# Side-chain preferences of a nanobody against a putative Clostridiaceae nucleotidyltransferase

The target is a putative nucleotidyltransferase from Clostridiaceae, or possibly one domain of it. The site is a helical surface with both hydrophobic and acidic side chains, and the binder is a 119-residue nanobody.

Target sequence: MQDYVLNEIKEIAIKYEVEKVVLFGSRARGDHSETSDYDIAIFEKDLSLISKTLLCSDIEEIHTLKKIDVVFVNKDLNDKVMENIKNEGVVIYEQARNQTD

Starting nanobody sequence: QVQLVESGGGLVQAGGSLRLSCAASGYISSINFMGWYRQAPGKERELVAGISLSRGRTYYADSVKGRFTISRDNAKNTVYLQMNSLKPEDTAVYYCAAWRRFNPDPAYWGQGTQVTVSS

Co-folded model of the target and the binder:
């Protein structure tokens, strides 16, 4: 997908070594408008609170007027939100796995 | 490049307060987050508080939550650390740090200011 905001989010995710980034919500379903929010789910395992804070700070600085809503997928995430991510999510970045297993 | 100058350190009685300041100068458009580390003798340097320069998203270490407040004066490119209810274990050299975008580690450091909390 050639989307400036999504490309910027991907580049940020690489720098912070998150496991996976998933677009969900109206932009993932394809029923969005040009002004619709970006709904972004970040999958990570060992990211510290400061790293999450810095990641969100960098996302806030992407040159766009559109709202970017970020959730971190963890044990406390609402079940309805998790179902939406699983059912309609589009993976925009996923970290390569080590092949030694 | 970016220069960071700390001020406001000193000696204070336990239970007292201090306010640290960090003024940023130079190419400040290159940084998007500022914060405070501290290092006590014989201990590792630890991040205690930070603030984003755009929307004011904050970070606090558990050891200082509820006692320390970080803030920014955008007009002065200055970050403040209000330290209340100080304890002897808060005794350390406090360093201002600044981050560039897309970097999980600080790019710039201040010289440090001593905070000493006597019992």
């Amino acid at each position: 997908m050639q989307d400036y905001v999504l490309n910027e989010i991907k580049e940020i995710a690489i720098k912070y070594e998150v496991e996976k980034v998933v677009l969900f919500g109206s932009r993932a379903r394809g029923d969005h408008s040009e002004t619709s929010d970006y709904d972004i789910a970040i999958f990570e395992k060992d990211l510290s609170l400061i790293s999450k804070t810095l990641l969100c700070s960098d996302i806030e600085e992407i040159h766009t007027l559109k709202k970017i809503d970020v959730v971190f997928v963890n044990k406390d995430l609402n079940d309805k939100v998790m179902e939406n991510i699983k059912n309609e999510g589009v993976v925009i970045y996923e970290q390569a796995r080590n092949q030694t297993d | 490049q970016v220069q960071l100058v700390e001020s406001g350190g000193g000696l204070v009685q336990a239970g007292g307060s201090l306010r640290l300041s960090c003024a940023a100068s130079g190419y400040i458009s290159s940084i998007n987050f500022m914060g405070w580390y501290r290092q006590a003798p014989g201990k590792e340097r630890e991040l205690v508080a930070g603030i984003s320069l755009s929307r004011g998203r904050t970070y606090y270490a558990d050891s200082v939550k509820g006692r320390f407040t970080i803030s920014r004066d955008n007009a002065k490119n200055t970050v403040y650390l209000q330290m209340n209810s100080l304890k002897p274990e808060d005794t350390a050299v406090y360093y201002c740090a600044a981050w560039r975008r897309f970097n999980p580690d600080p790019a710039y450091w201040g010289q440090g200011t001593q905070v000493t909390v006597s019992s």

Numbering runs sequentially along each chain and follows no antibody scheme. All structures and effects on binding are computed, so they are plausible estimates rather than measurements.

In the starting model, the nanobody's Phe33 (CDR1), Leu47 (framework), Tyr59 (CDR2) and Trp99 (CDR3) cover a hydrophobic patch formed by target Leu49, Ile50, Thr53 and Leu54. Other loop residues meet the target's acidic Asp58, Glu60 and Glu61, and CDR3 extends to target Ile12 and Tyr16. Each variant adds one mutation to the best design so far and is compared with it.

## CDR2 and CDR1 along the target helix

Mutating Ser52 to Asp in CDR2 is predicted to weaken binding greatly. The serine only grazes target Ser57 and Glu60, and with aspartate no reliable binding pose emerges. A larger, negatively charged group probably fits badly so close to a glutamate.

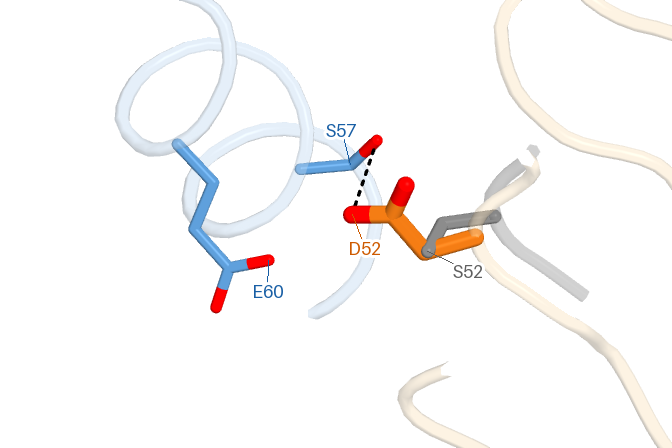
Ser52 to Asp near target Ser57 and Glu60, with the old side chain in gray, the new one in orange and target residues in blue. Only one of the repeated predictions is pictured each time, with dashes for its possible hydrogen bonds; only those that persist from model to model count as bonds in the text.

Arg55 to Lys, also in CDR2, leaves predicted affinity about the same. Both side chains lie against target Glu60. The lysine adds a hydrogen bond to that residue's backbone, and the nanobody's Asn32 gains one to target Glu61, without net benefit. Either long, positive side chain seems to suit this acidic spot, and arginine stays.

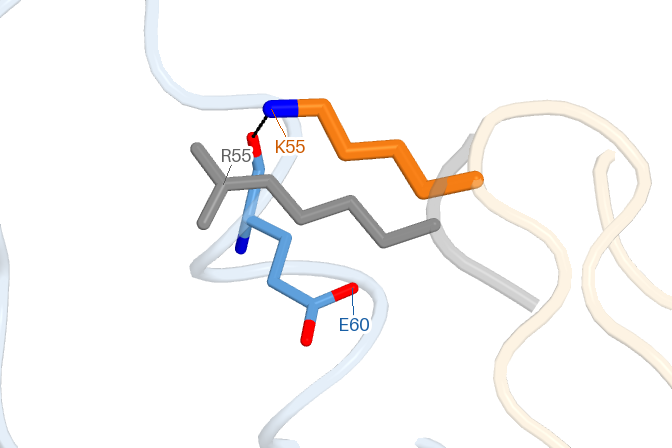
Arg55 to Lys beside target Glu60.

The Ser52 to Thr variant is a far poorer predicted binder. The serine's light contact with target Ser57 and Glu60 gives way to a complex that cannot be modelled with confidence. Threonine is uncharged and adds only a methyl group, so crowding could explain both this result and the aspartate one.

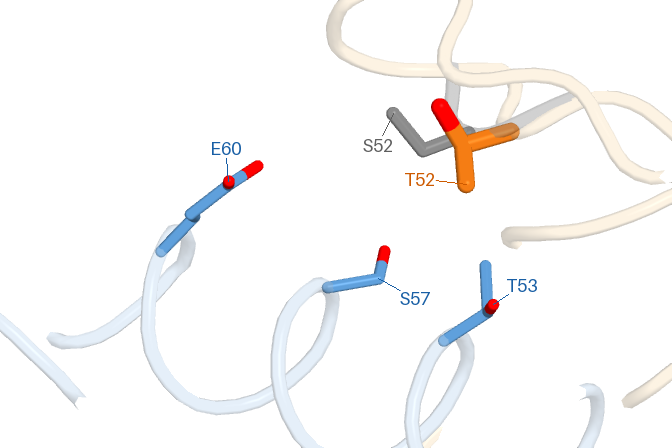
Ser52 to Thr near target Thr53, Ser57 and Glu60.

In CDR1, Phe33 to Trp has little effect on predicted binding. Phenylalanine rests on target Ile50, Thr53 and Leu54, while tryptophan keeps the latter two and trades Ile50 for packing and a hydrogen bond with target Ser57. Elsewhere, the nanobody's Asn32 and Arg101 lose their packing against target Glu61, and its Arg57 loses target Cys56. Gains and losses may cancel, and Phe33 is retained.

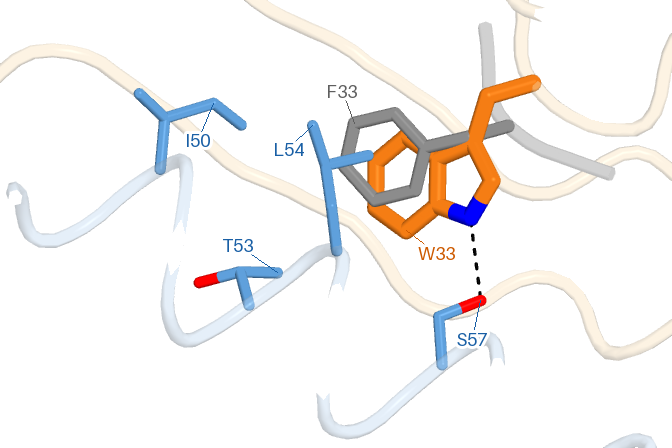
Phe33 to Trp among target Ile50, Thr53, Leu54 and Ser57.

Replacing CDR2 Arg57 with Ile is expected to reduce affinity. The arginine lies across target Thr53 and Cys56 and forms a salt bridge with Glu60. Isoleucine touches target Cys56, Ser57 and Glu60 but offers no charge. The nanobody's Arg55 takes up a salt bridge with Glu60 and its Phe102 reaches target Lys15, apparently without making up the loss.

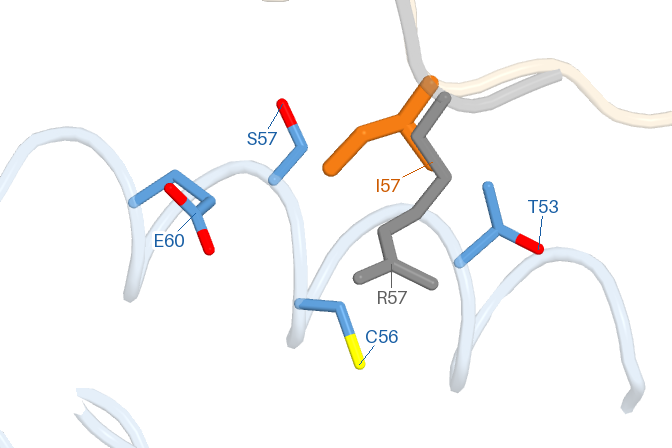
Arg57 to Ile with target Thr53, Cys56, Ser57 and Glu60.

With Ser54 to Arg in CDR2, predicted affinity is essentially unchanged. Arginine leans on target Glu61 as serine does, without forming a salt bridge, so nearness to an acid does not ensure a useful pairing. New contacts from the nanobody's Tyr59 to target Thr53 and from its Phe102 to target Lys15 bring no evident gain. The serine is kept.

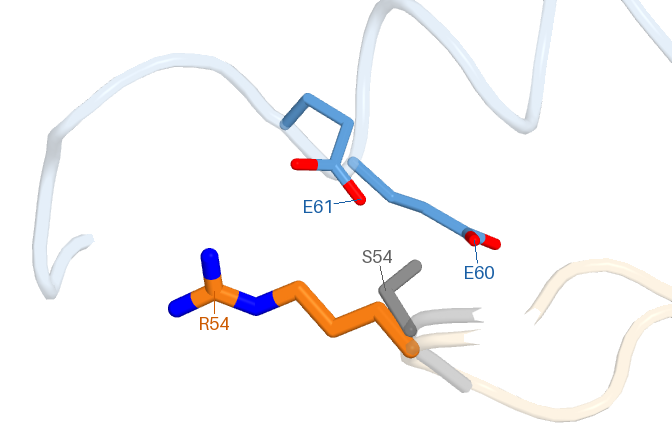
Ser54 to Arg near target Glu60 and Glu61.

## The hydrophobic patch and its border

Tyr59 to Gln in CDR2 gives a poorer predicted binder. Glutamine still touches target Leu49 and Ile50, as tyrosine does, and the nanobody's Phe102 gains contact with target Lys15. The partners at position 59 are thus the same, but a flexible amide probably covers them less well than an aromatic ring.

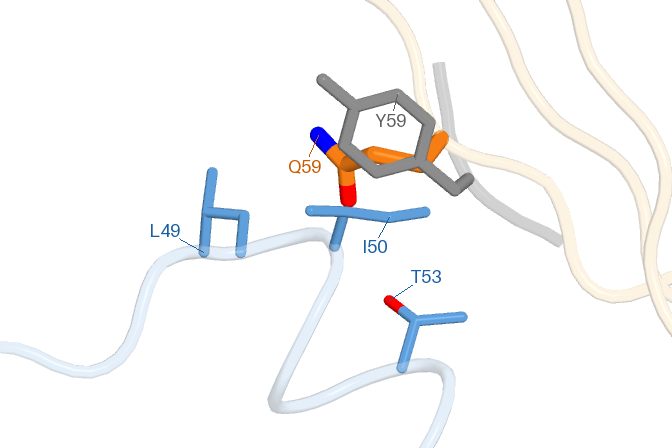
Tyr59 to Gln against target Leu49, Ile50 and Thr53.

Predicted affinity is lower when Phe33 is mutated to Leu. The ring spans target Ile50, Thr53 and Leu54, whereas the leucine variant has no dependable pose. Since tryptophan is tolerated, the position may need a broad, flat side chain and not just a hydrophobic one.

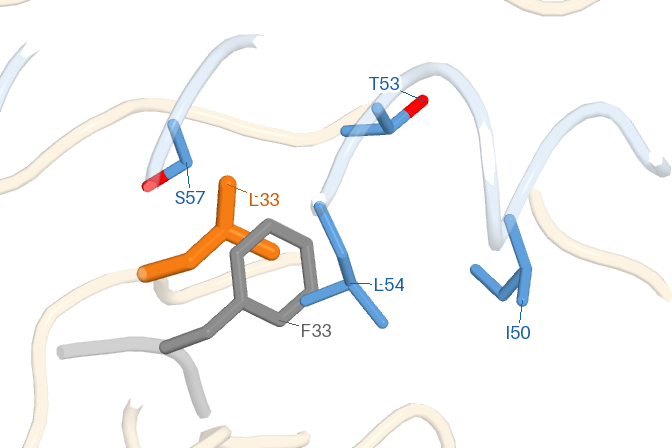
Phe33 to Leu with target Ile50, Thr53, Leu54 and Ser57.

Tyr59 to Trp is predicted to weaken binding. Tyrosine sits on target Leu49 and Ile50, but with tryptophan the nanobody's placement becomes uncertain. Aromatic character alone appears insufficient here, perhaps because the double ring is too bulky.

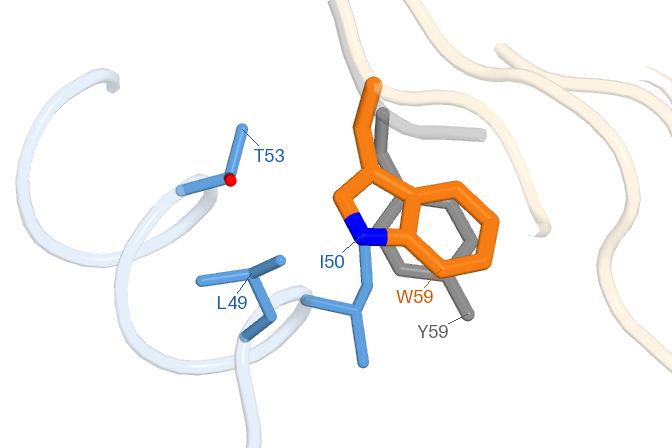
Tyr59 to Trp beside target Leu49, Ile50 and Thr53.

Changing Ser52 to Gly makes no appreciable difference to predicted affinity. Glycine keeps a faint contact with target Ser57 and loses the one with Glu60. Taken with the aspartate and threonine variants, this suggests that smallness matters more here than the hydroxyl. Serine remains in place.

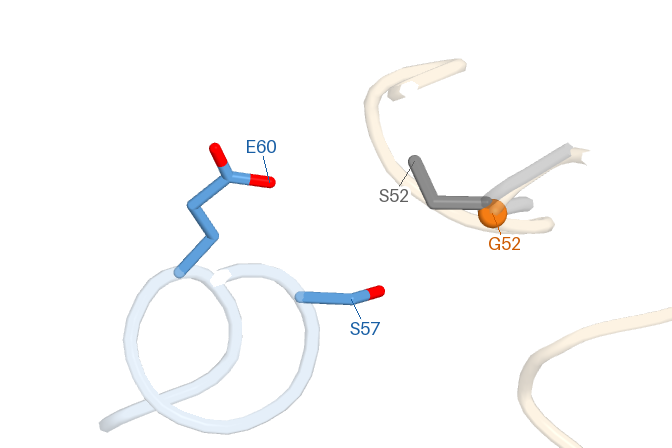
Ser52 to Gly near target Ser57 and Glu60.

Phe33 to Met is expected to reduce affinity sharply. No trustworthy pose replaces the ring's packing on target Ile50, Thr53 and Leu54. Methionine is nonpolar but slender and flexible, and the result supports an aromatic preference at this position.

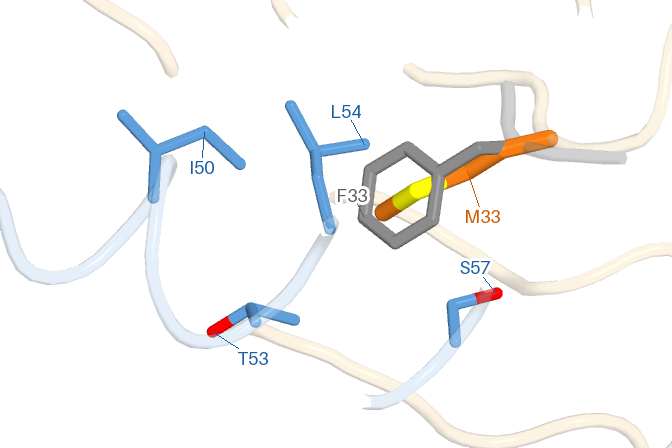
Phe33 to Met among target Ile50, Thr53, Leu54 and Ser57.

The Arg57 to Ser variant has much lower predicted affinity, and its pose is unresolved. Serine is too short to reproduce arginine's packing on target Thr53 and Cys56 and cannot form its salt bridge with Glu60. Isoleucine preserves some packing and costs less, which suggests that both bulk and charge contribute.

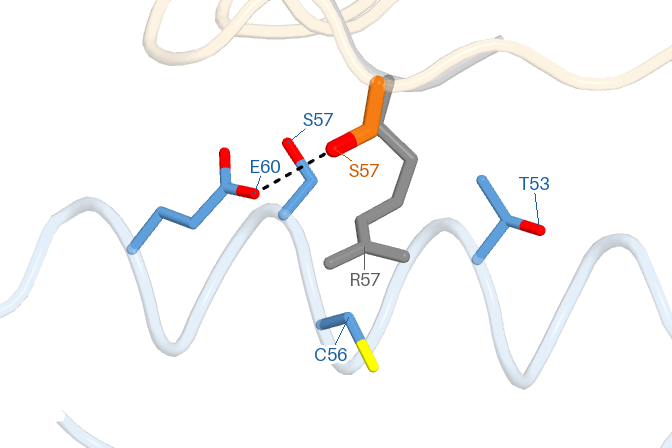
Arg57 to Ser with target Thr53, Cys56, Ser57 and Glu60.

In CDR3, Trp99 to Ile is predicted to weaken binding substantially. The tryptophan packs against target Leu54, and the isoleucine variant cannot be placed reliably. That contact hardly explains so large an effect, although the ring may also support the shape of the loop.

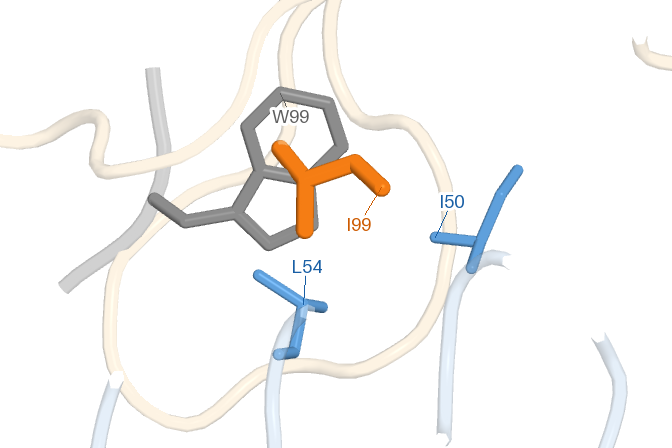
Trp99 to Ile near target Ile50 and Leu54.

Tyr59 to Asp yields a much poorer predicted binder, with no convincing pose. A short, charged side chain replaces the ring that covers target Leu49 and Ile50, and burying a carboxylate there is likely to be costly. Of the residues tried at this position, tyrosine seems best matched in both size and chemistry.

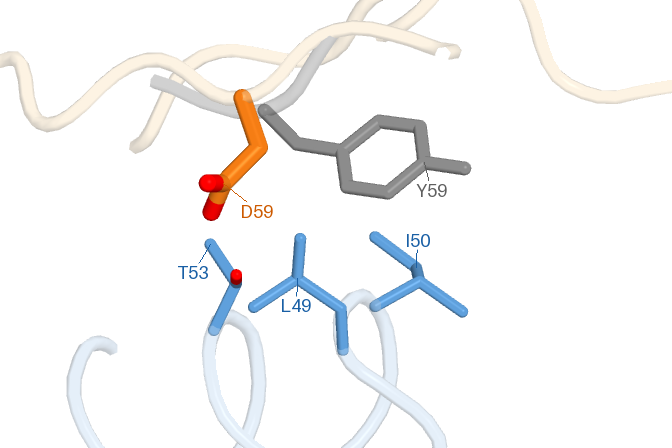
Tyr59 to Asp, with the variant laid onto the earlier design's pose beside target Leu49, Ile50 and Thr53.

## CDR3 and CDR1 around target Asp58 and Glu61

Phe102 to Arg in CDR3 is expected to enhance affinity greatly. Phenylalanine packs against target Ile12 and Asp58 and makes a backbone hydrogen bond to Asp58. Arginine preserves all of this and adds salt bridges to target Glu8 and Glu11. Its hydrocarbon stem probably stands in for the ring while its charged tip engages acids that phenylalanine leaves unused. This variant becomes the best design so far.

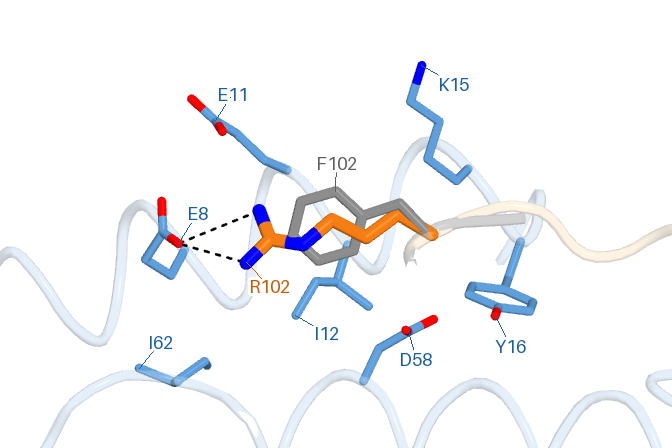
Phe102 to Arg with target Glu8, Glu11, Ile12, Lys15, Tyr16 and Asp58.

On the Arg102 background, Asn32 to Phe in CDR1 is predicted to strengthen binding. In that background the asparagine hydrogen-bonds to target Asp58 and Glu61 and rests against the latter. Phenylalanine gives up these bonds but packs across target Leu54, Ser57, Asp58 and Glu61. Meanwhile the nanobody's Ser54 loses its packing against target Glu61, and its Arg102 no longer packs against target Asp58. Broader coverage of the helix, including the hydrophobic Leu54, appears to outweigh the losses, and Phe32 is carried forward.

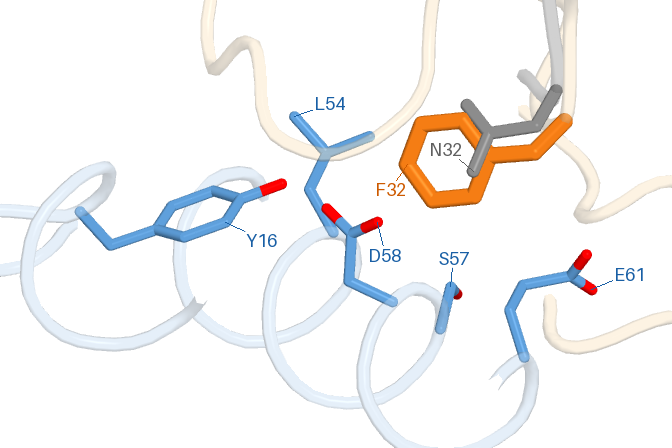
Asn32 to Phe with target Tyr16, Leu54, Ser57, Asp58 and Glu61.

Predicted affinity is far lower when CDR3 Arg101 is mutated to Asn in the design carrying Phe32 and Arg102. The arginine forms a salt bridge with target Glu61 in that design, and the asparagine variant has no well-defined pose. The shorter, neutral amide presumably cannot replace this pairing, so arginine stays.

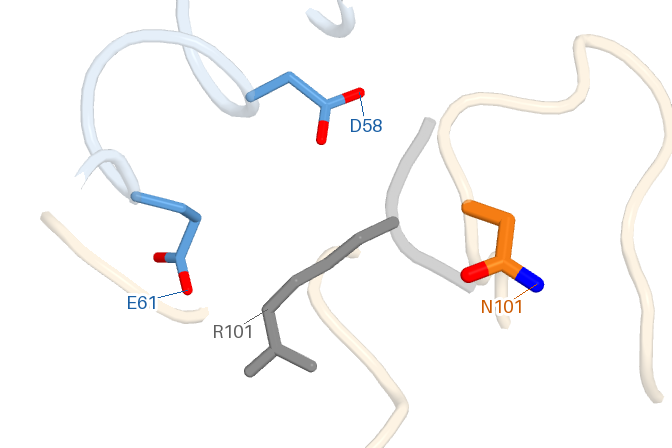
Arg101 to Asn, with the variant laid onto the earlier design's pose near target Asp58 and Glu61.

## The complex and the target's preferences

The best design overall combines Phe102 to Arg with Asn32 to Phe. It is a far better predicted binder than the starting nanobody, and its interface is modelled with confidence. In this model, the nanobody's Arg102 keeps its salt bridge to target Glu8 but not the one to Glu11, and its Ser54 hydrogen-bonds to target Glu61.

Final nanobody sequence: QVQLVESGGGLVQAGGSLRLSCAASGYISSIFFMGWYRQAPGKERELVAGISLSRGRTYYADSVKGRFTISRDNAKNTVYLQMNSLKPEDTAVYYCAAWRRRNPDPAYWGQGTQVTVSS

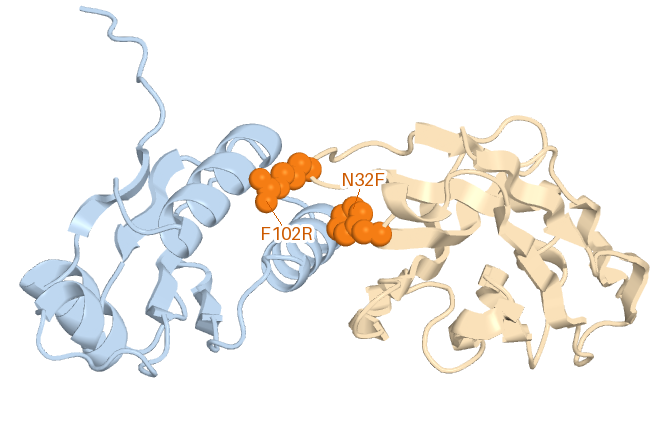
The whole final complex, with the target in pale blue, the nanobody in pale orange and the side chains that differ from the start as orange spheres.

The predictions favor aromatic side chains over the target's hydrophobic patch and long, positive ones at the neighboring acids. On the nanobody, the aromatic set is Phe32, Phe33 (or Trp), Tyr59 and Trp99, which together cover target Leu49, Ile50, Thr53 and Leu54. The charged set is Arg57, Arg101 and Arg102, paired with target Glu60, Glu61 and Glu8, respectively. Nanobody position 55 accepts Arg or Lys, position 54 accepts Ser or Arg, and position 52 does best with Ser or Gly. The nanobody's Leu47 and Pro104 touch target Ile50 and Tyr16, respectively, but their importance is untested.

The predictions argue against enlarging nanobody position 52, putting aliphatic side chains at 33 or 99, exchanging Tyr59 for Gln, Asp or the bulkier Trp, and replacing Arg57 or Arg101 with shorter, neutral residues.